# Design review of a nanobody against a Mycoplasmatota heavy metal transporter

A tyrosine on a helix, accompanied by a nearby cysteine and methionine, marked the site where a nanobody (VHH) was modelled on a heavy metal transporter from Mycoplasmatota. All structures and outcomes described here were computed, so they are plausible predictions that no measurement has verified.

Target sequence: MKLIKYKMTGLTCEGCTCGHCGQPILIYLKCMDGILKVTPDFEEDMVLIEYDQDVISPKAIVDLVKNRGYSIDEI

Starting nanobody: QVQLQESGGGLVQAGGSLRLSCAASGTFSGILFMGWYRQAPGKERELVAGINSNGDAAYADSVKGRFTISRDNAKNTVYLQMNSLKPEDTAVYYCAVDVLPDSSGSRLQNYWGQGTQVTVSS

A model of the two together, with the target as the first chain:
């Protein structure tokens, strides 16, 4: 099990720090095999992900997020 | 090479219930995500619920407490039980899956169903 932190643009809506604009990508990640925990920081547009490296890779996570239209970079 | 077969939509009165089904078939080594999206006329497609192979599920706030997602791994089938339906739930519902095409660590592949209409009358 490993932890990784990403910068993920688009988690917050225009003009607020509420997280409803990021809900679709967060729900998607929470329901993906190999992802154990998803902890967003809406003020910093960051997400901490705990994952099973034997099931899913950081590259796969990046690809999934980009395929859903969000920007993502490893910190 | 993945086919999704959706069923279970239709017309229902407000307060009623419907159960959607989506069966995945074809060539793949595993299904890492199964979920339901919906799209109302003139609106963008939105994620309604998702579920992993362990049965861990998450829901959009608009459907929490009314919709239940479940999964039968032996049949590669995902279900959406929709209770206490409202006219605002009227949309085309799509199942979506992310599969591993083989065990060699290939890139995940995303597939969508053809969509099934759900209409909730007042």
């Amino acid at each position: 099990m490993k932890l990784i932190k990403y910068k993920m643009t688009g988690l917050t809506c225009e003009g607020c720090t509420c997280g409803h604009c990021g809900q679709p990508i967060l729900i998607y990640l929470k329901c993906m095999d190999g992802i154990l925990k998803v902890t967003p920081d809406f003020e910093e547009d960051m997400v901490l992900i705990e994952y099973d490296q034997d099931v899913i890779s950081p590259k796969a996570i990046v690809d999934l997020v980009k395929n859903r239209g969000y920007s993502i970079d490893e910190i | 090479q993945v086919q999704l077969q959706e069923s279970g939509g239709g017309l229902v009165q407000a307060g009623g219930s419907l159960r959607l089904s989506c069966a995945a078939s074809g060539t793949f080594s595993g299904i890492l995500f199964m979920g339901w999206y919906r799209q109302a006329p003139g609106k963008e497609r939105e994620l309604v619920a998702g579920i992993n192979s362990n049965g861990d599920a998450a829901y959009a706030d608009s459907v929490k407490g009314r919709f239940t997602i479940s999964r039968d791994n032996a049949k590669n089938t995902v279900y959406l039980q929709m209770n206490s339906l409202k006219p605002e739930d009227t949309a085309v519902y799509y199942c979506a899956v992310d599969v591993l095409p083989d065990s060699s660590g290939s890139r995940l592949q995303n597939y969508w169903g053809q969509g099934t209409q759900v209409t909730v009358s007042s």

Numbering is sequential along each chain and follows no antibody scheme. At the start, that tyrosine, target Y28, lay against binder F33 in CDR1, L47 in the framework and D98 in CDR3. Target D33 formed hydrogen bonds with binder L32 and S53, while target R68 paired with binder Y37 and D98. Each step made substitutions in the template, the best nanobody so far, and was compared with it.

Step 1. L100Y, in CDR3, was predicted to impair binding severely. The leucine had made no lasting contact with the target, yet with tyrosine the nanobody could not be placed reliably. The contacts did not explain this, though the larger ring may have disturbed the loop. L100 was retained.

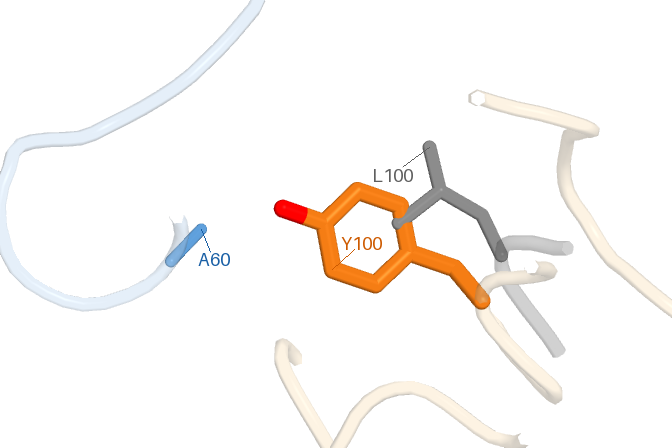
Binder L100Y near target A60, with the old side chain gray, the new one orange and the target blue. Here and below, any dashes link polar atoms that lie close in one sampled model; the text goes by what most predictions agree on, which may be fewer bonds.

Step 2. G50S, in CDR2, was strongly disfavored by the calculation. The glycine had only grazed target C31, and the serine variant had no dependable binding orientation. This position may have lacked room for even a small side chain, and the template kept its glycine.

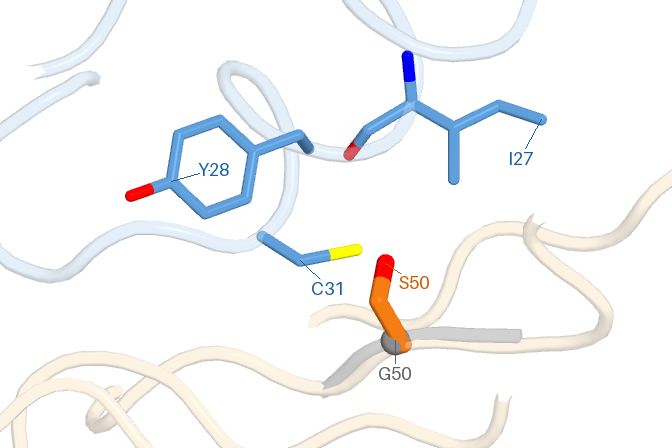
Binder G50S, overlaid on the template's pose, with target I27, Y28 and C31.

Step 3. With L108F, in CDR3, the modelled interface improved. Leucine had rested on target L64 alone, whereas phenylalanine also reached D63 and N67 on the same helix. The broad nonpolar ring probably covered that surface more fully, outweighing the loss of packing between binder L32 and target D33. F108 entered the template.

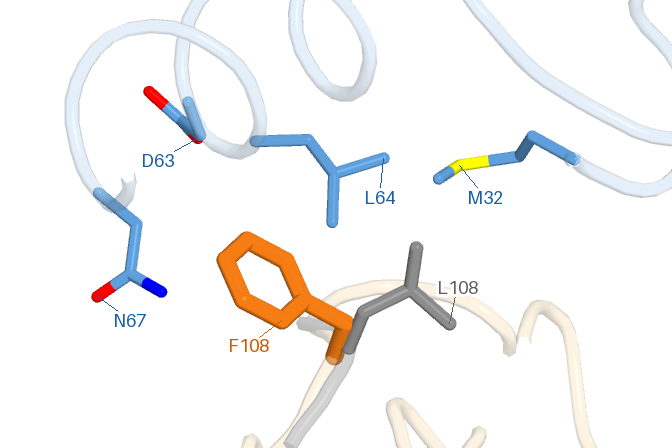
Binder L108F with target M32, D63, L64 and N67.

Step 4. F33W, in CDR1, underperformed badly in silico. Phenylalanine had fitted against target Y28 and C31, but tryptophan gave no well-defined complex. The indole was presumably too large or differently shaped for that space, despite being aromatic. F33 stayed.

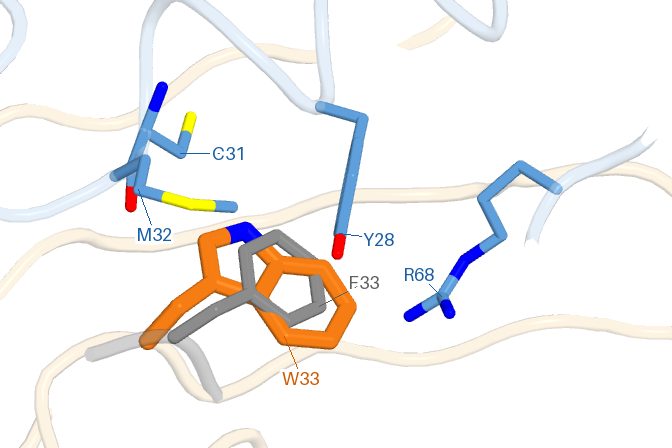
Binder F33W, overlaid on the template's pose, with target Y28, C31, M32 and R68.

Step 5. L32P+I51L left predicted binding essentially unchanged. In CDR1, proline preserved the main-chain hydrogen bond to target D33 and also leaned on that residue. Since proline has no amide hydrogen, the bond presumably used its carbonyl. In CDR2, leucine skimmed target C31 just as isoleucine had. Gains elsewhere, including a hydrogen bond between binder D61 and target Q23, came with the loss of binder F108's contacts to target D63 and N67. Neither substitution was adopted.

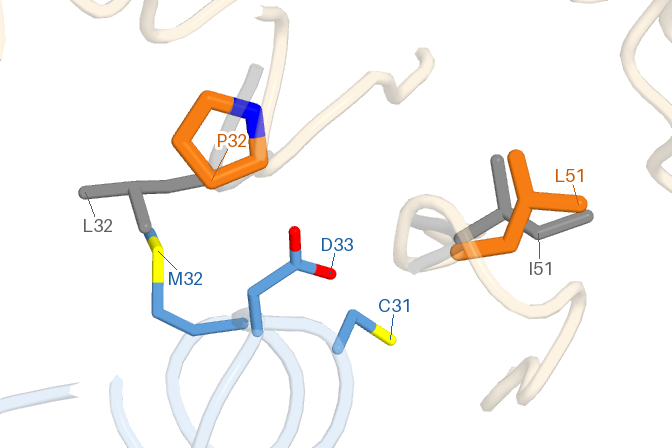
Binder L32P+I51L with target C31, M32 and D33.

Step 6. L32W+I51K was expected to hurt greatly and was discarded. The template's L32 had bonded to the backbone of target D33, and its I51 had lightly touched target C31, but the variant could not be positioned with any certainty. The bulk of tryptophan, the charge of lysine at a position that usually faces the nanobody core, or both could have been responsible.

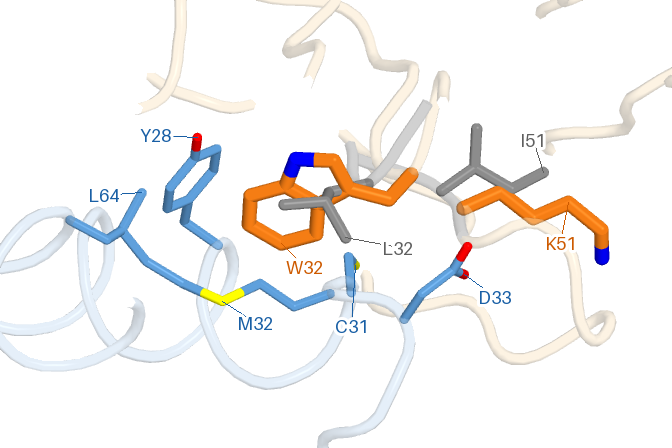
Binder L32W+I51K with target Y28, C31, M32, D33 and L64.

Step 7. The calculation disfavored F108Y. Tyrosine held on to target L64 but gave up the contacts with D63 and N67. Its hydroxyl group is costly to bury without a partner and may have shifted the ring on the helix. The template kept F108.

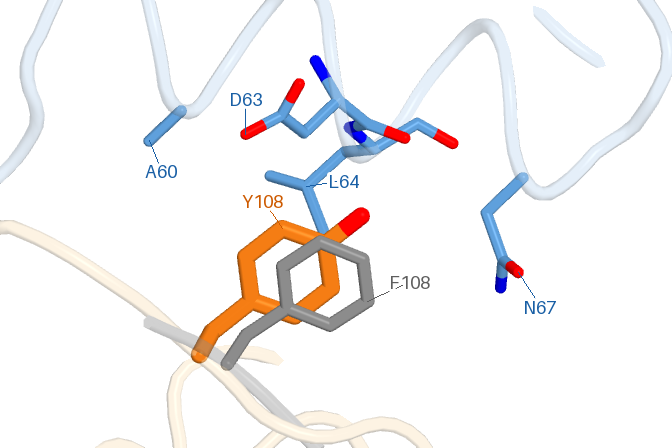
Binder F108Y with target A60, D63, L64 and N67.

Step 8. G30R+S106E outperformed the template in silico. Neither original residue had engaged the target consistently. In CDR1, the arginine formed a salt bridge with target D33 and lay along D33 and V55, a good match for a long, positively charged side chain. In CDR3, the glutamate only brushed target S57, K59 and A60, but neighboring binder G105 gained main-chain hydrogen bonding to target S57. Binder L32 also regained its packing on target D33. Both substitutions were carried forward, and their contributions could not be separated.

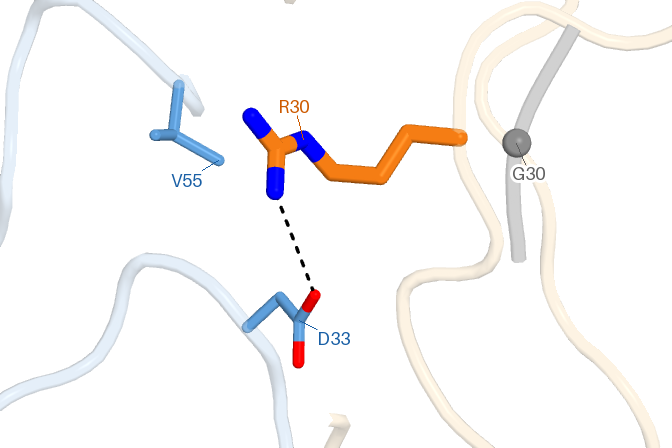
Binder G30R with target D33 and V55.

Step 9. With L32R, the modelled interface deteriorated sharply. Leucine had rested against target D33 and I56. Arginine kept the backbone bond and packing with D33 but traded I56 for target V55, hydrogen bonding to its main chain. Meanwhile, binder R30 lost its packing on D33 and V55, which suggested that the arginines competed for one patch. New contacts elsewhere did not compensate, and L32 stayed.

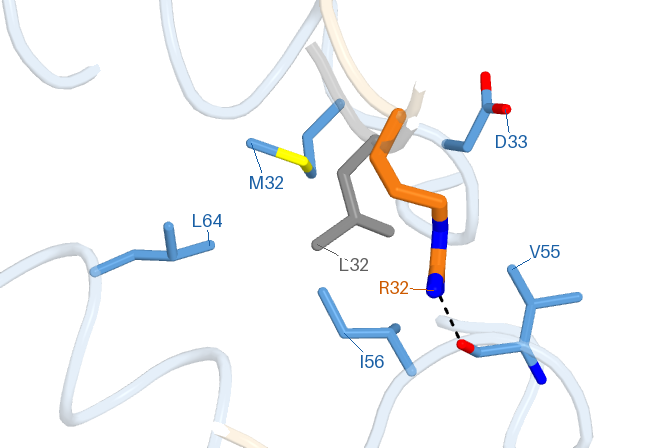
Binder L32R with target M32, D33, V55, I56 and L64.

Step 10. N52L+S53K, in CDR2, was predicted to impair binding heavily and was dropped. Leucine covered target C31 and M32 as asparagine had, but lysine lost the serine's hydrogen bonds to target D33 and found no stable partner. Binder R30 and L32 also stopped packing against D33. Disruption around this aspartate was the likeliest cause, although neither substitution was tested alone. A nearby positive charge evidently did not guarantee a salt bridge.

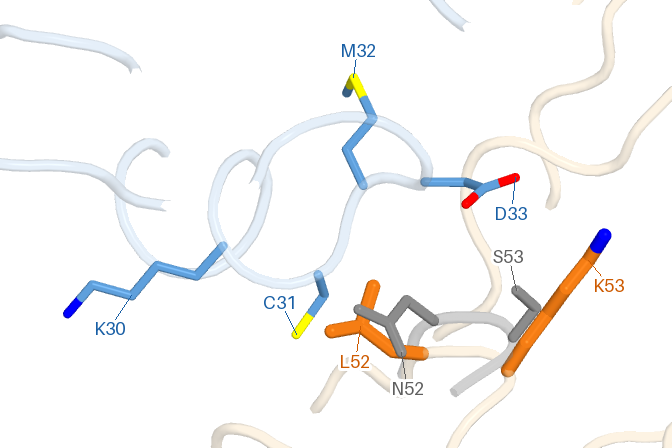
Binder N52L+S53K with target K30, C31, M32 and D33.

Step 11. L32F underperformed in silico, leaving the template as it was. The ring preserved the contacts with target D33 and reached M32 and V55 in place of I56. In CDR3, however, binder G105 lost its hydrogen bonds to target S57, and binder F108 exchanged target D63 for A60. Extra bulk in CDR1 may have displaced the adjacent loop.

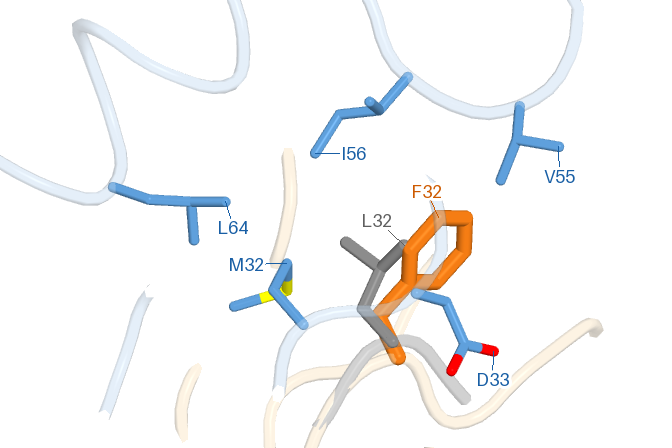
Binder L32F with target M32, D33, V55, I56 and L64.

Step 12. D56L, in CDR2, made no appreciable difference to the calculation. Aspartate had been at the fringe of target C31, and leucine came only marginally into contact with K30 and C31. Although binder W112 gained a contact with target R68, position 56 seemed too peripheral for the change from charged to nonpolar to matter. D56 remained.

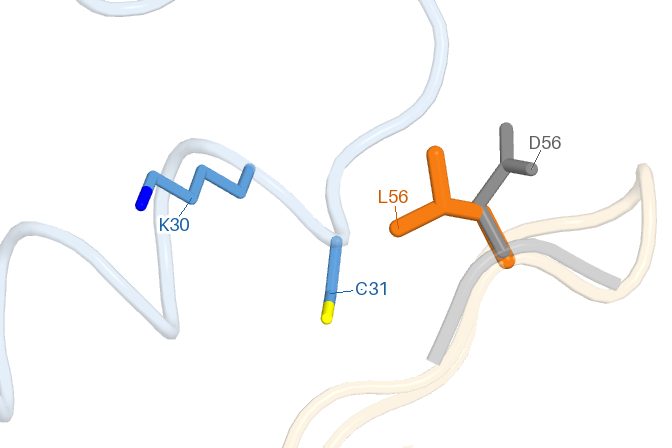
Binder D56L with target K30 and C31.

Step 13. D98W+E106Q, in CDR3, was disfavored by a wide margin in the calculation. The aspartate had made a hydrogen bond to target Y28 and a salt bridge with target R68. Tryptophan lay against Y28, L64 and R68 but supplied neither polar interaction, and a new bond from binder Y37 to target Y28 did not make up the difference. Glutamine at 106 stayed at the edge of target S57 and K59. The loss of D98 probably mattered more, though the pairing left that unproven. Neither substitution was kept.

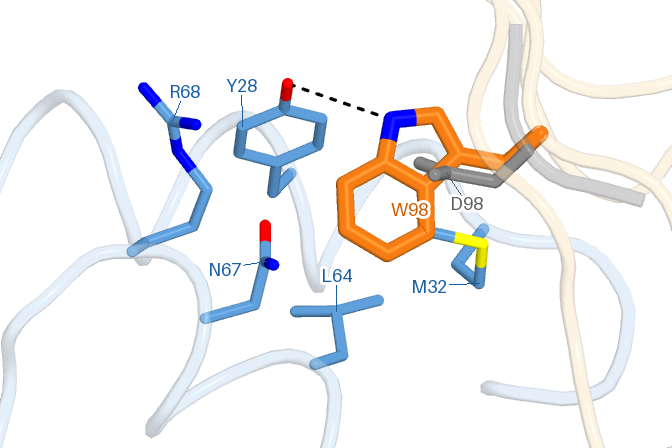
Binder D98W with target Y28, M32, L64, N67 and R68.

Step 14. F33L was expected to hurt severely. With the ring that had met target Y28 and C31 gone, no trustworthy arrangement of the complex emerged. Leucine is nonpolar but smaller and branched, so hydrophobicity alone appeared insufficient here. The template was unchanged.

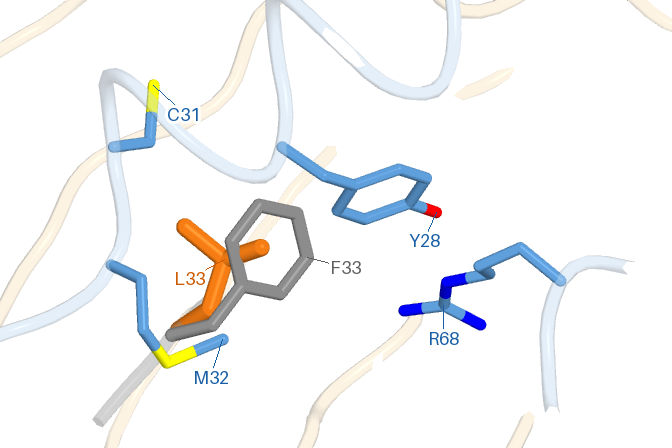
Binder F33L with target Y28, C31, M32 and R68.

Step 15. Y59F+G105L was predicted to improve binding, and both substitutions joined the template. In CDR3, leucine kept the glycine's main-chain hydrogen bonds to target S57 and added packing along target D54, V55 and I56. Binder E106 settled against target K59, although binder R30 and L32 lost their packing on target D33. In CDR2, tyrosine had just reached target I27, and phenylalanine made only glancing contact with Q23 and I27. The loop surface covered by L105 was the more plausible source of the gain, but it was not tested alone.

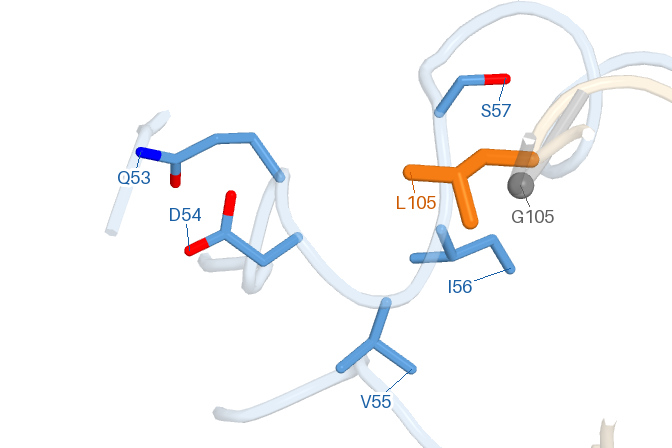
Binder G105L with target Q53, D54, V55, I56 and S57.

Step 16. F33M made the modelled interface deteriorate markedly. Methionine still met target Y28 and C31 and added M32, but binder L47 lost target P24, and binder N52 lost its backbone hydrogen bond to target C31. A flexible chain apparently could not seat the surrounding residues as the rigid ring had. F33 was retained.

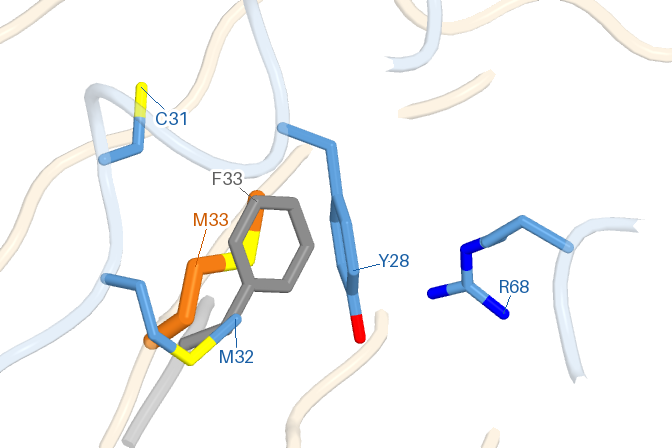
Binder F33M with target Y28, C31, M32 and R68.

Step 17. F59S performed on a par with the template in silico and was not adopted. Serine kept a faint contact with target I27 and lost the one with Q23, while binder R30 regained its packing on target D33. The ring at 59 thus seemed dispensable, which supported L105 as the main contributor in step 15.

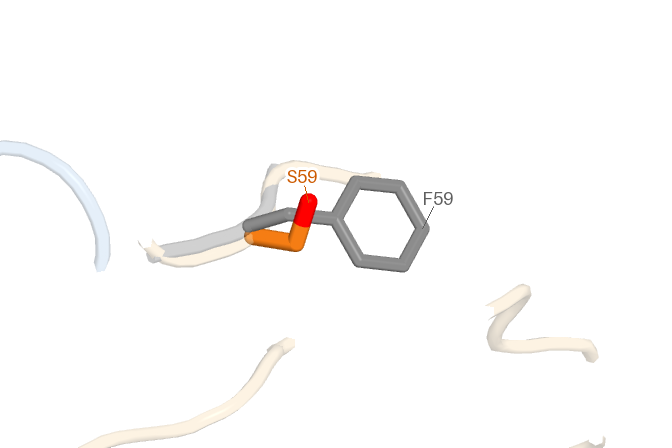
Binder F59S, with no target residue close enough to be drawn.

The best design overall came from step 15 and carried G30R+Y59F+G105L+S106E+L108F. It far outperformed the starting nanobody in silico, and its interface was predicted with confidence.

Final nanobody: QVQLQESGGGLVQAGGSLRLSCAASGTFSRILFMGWYRQAPGKERELVAGINSNGDAAFADSVKGRFTISRDNAKNTVYLQMNSLKPEDTAVYYCAVDVLPDSSLERFQNYWGQGTQVTVSS

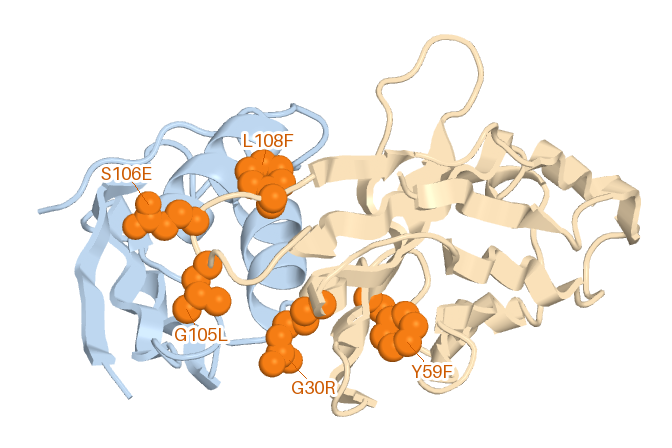
The final complex, with the target pale blue, the binder pale orange and the side chains that differ from the start as orange spheres.

At the center of the site, the predictions favored phenylalanine at binder position 33 against target Y28 and C31, and aspartate at 98 to link target Y28 and R68. Binder Y37 also bonded to R68, and binder L47 covered target P24, I27 and Y28, although neither framework residue was varied. Around target C31 to D33, the favored arrangement was polar, comprising a salt bridge from binder R30, backbone bonds from L32 and N52, and hydrogen bonds from the small S53. In CDR3, the calculation preferred nonpolar coverage, with leucine at 105 on the target's D54 to S57 loop and phenylalanine at 108 on its helix around L64, accompanied by E106 beside target K59.

The predictions argued against tryptophan, leucine or methionine at binder position 33, side chains larger than leucine at 32, serine at 50, and tyrosine at 100 or 108. They also disfavored the paired substitutions that removed the polar contacts of S53 or D98. Binder positions 56 and 59 tolerated very different side chains, with no clear predicted benefit of their own.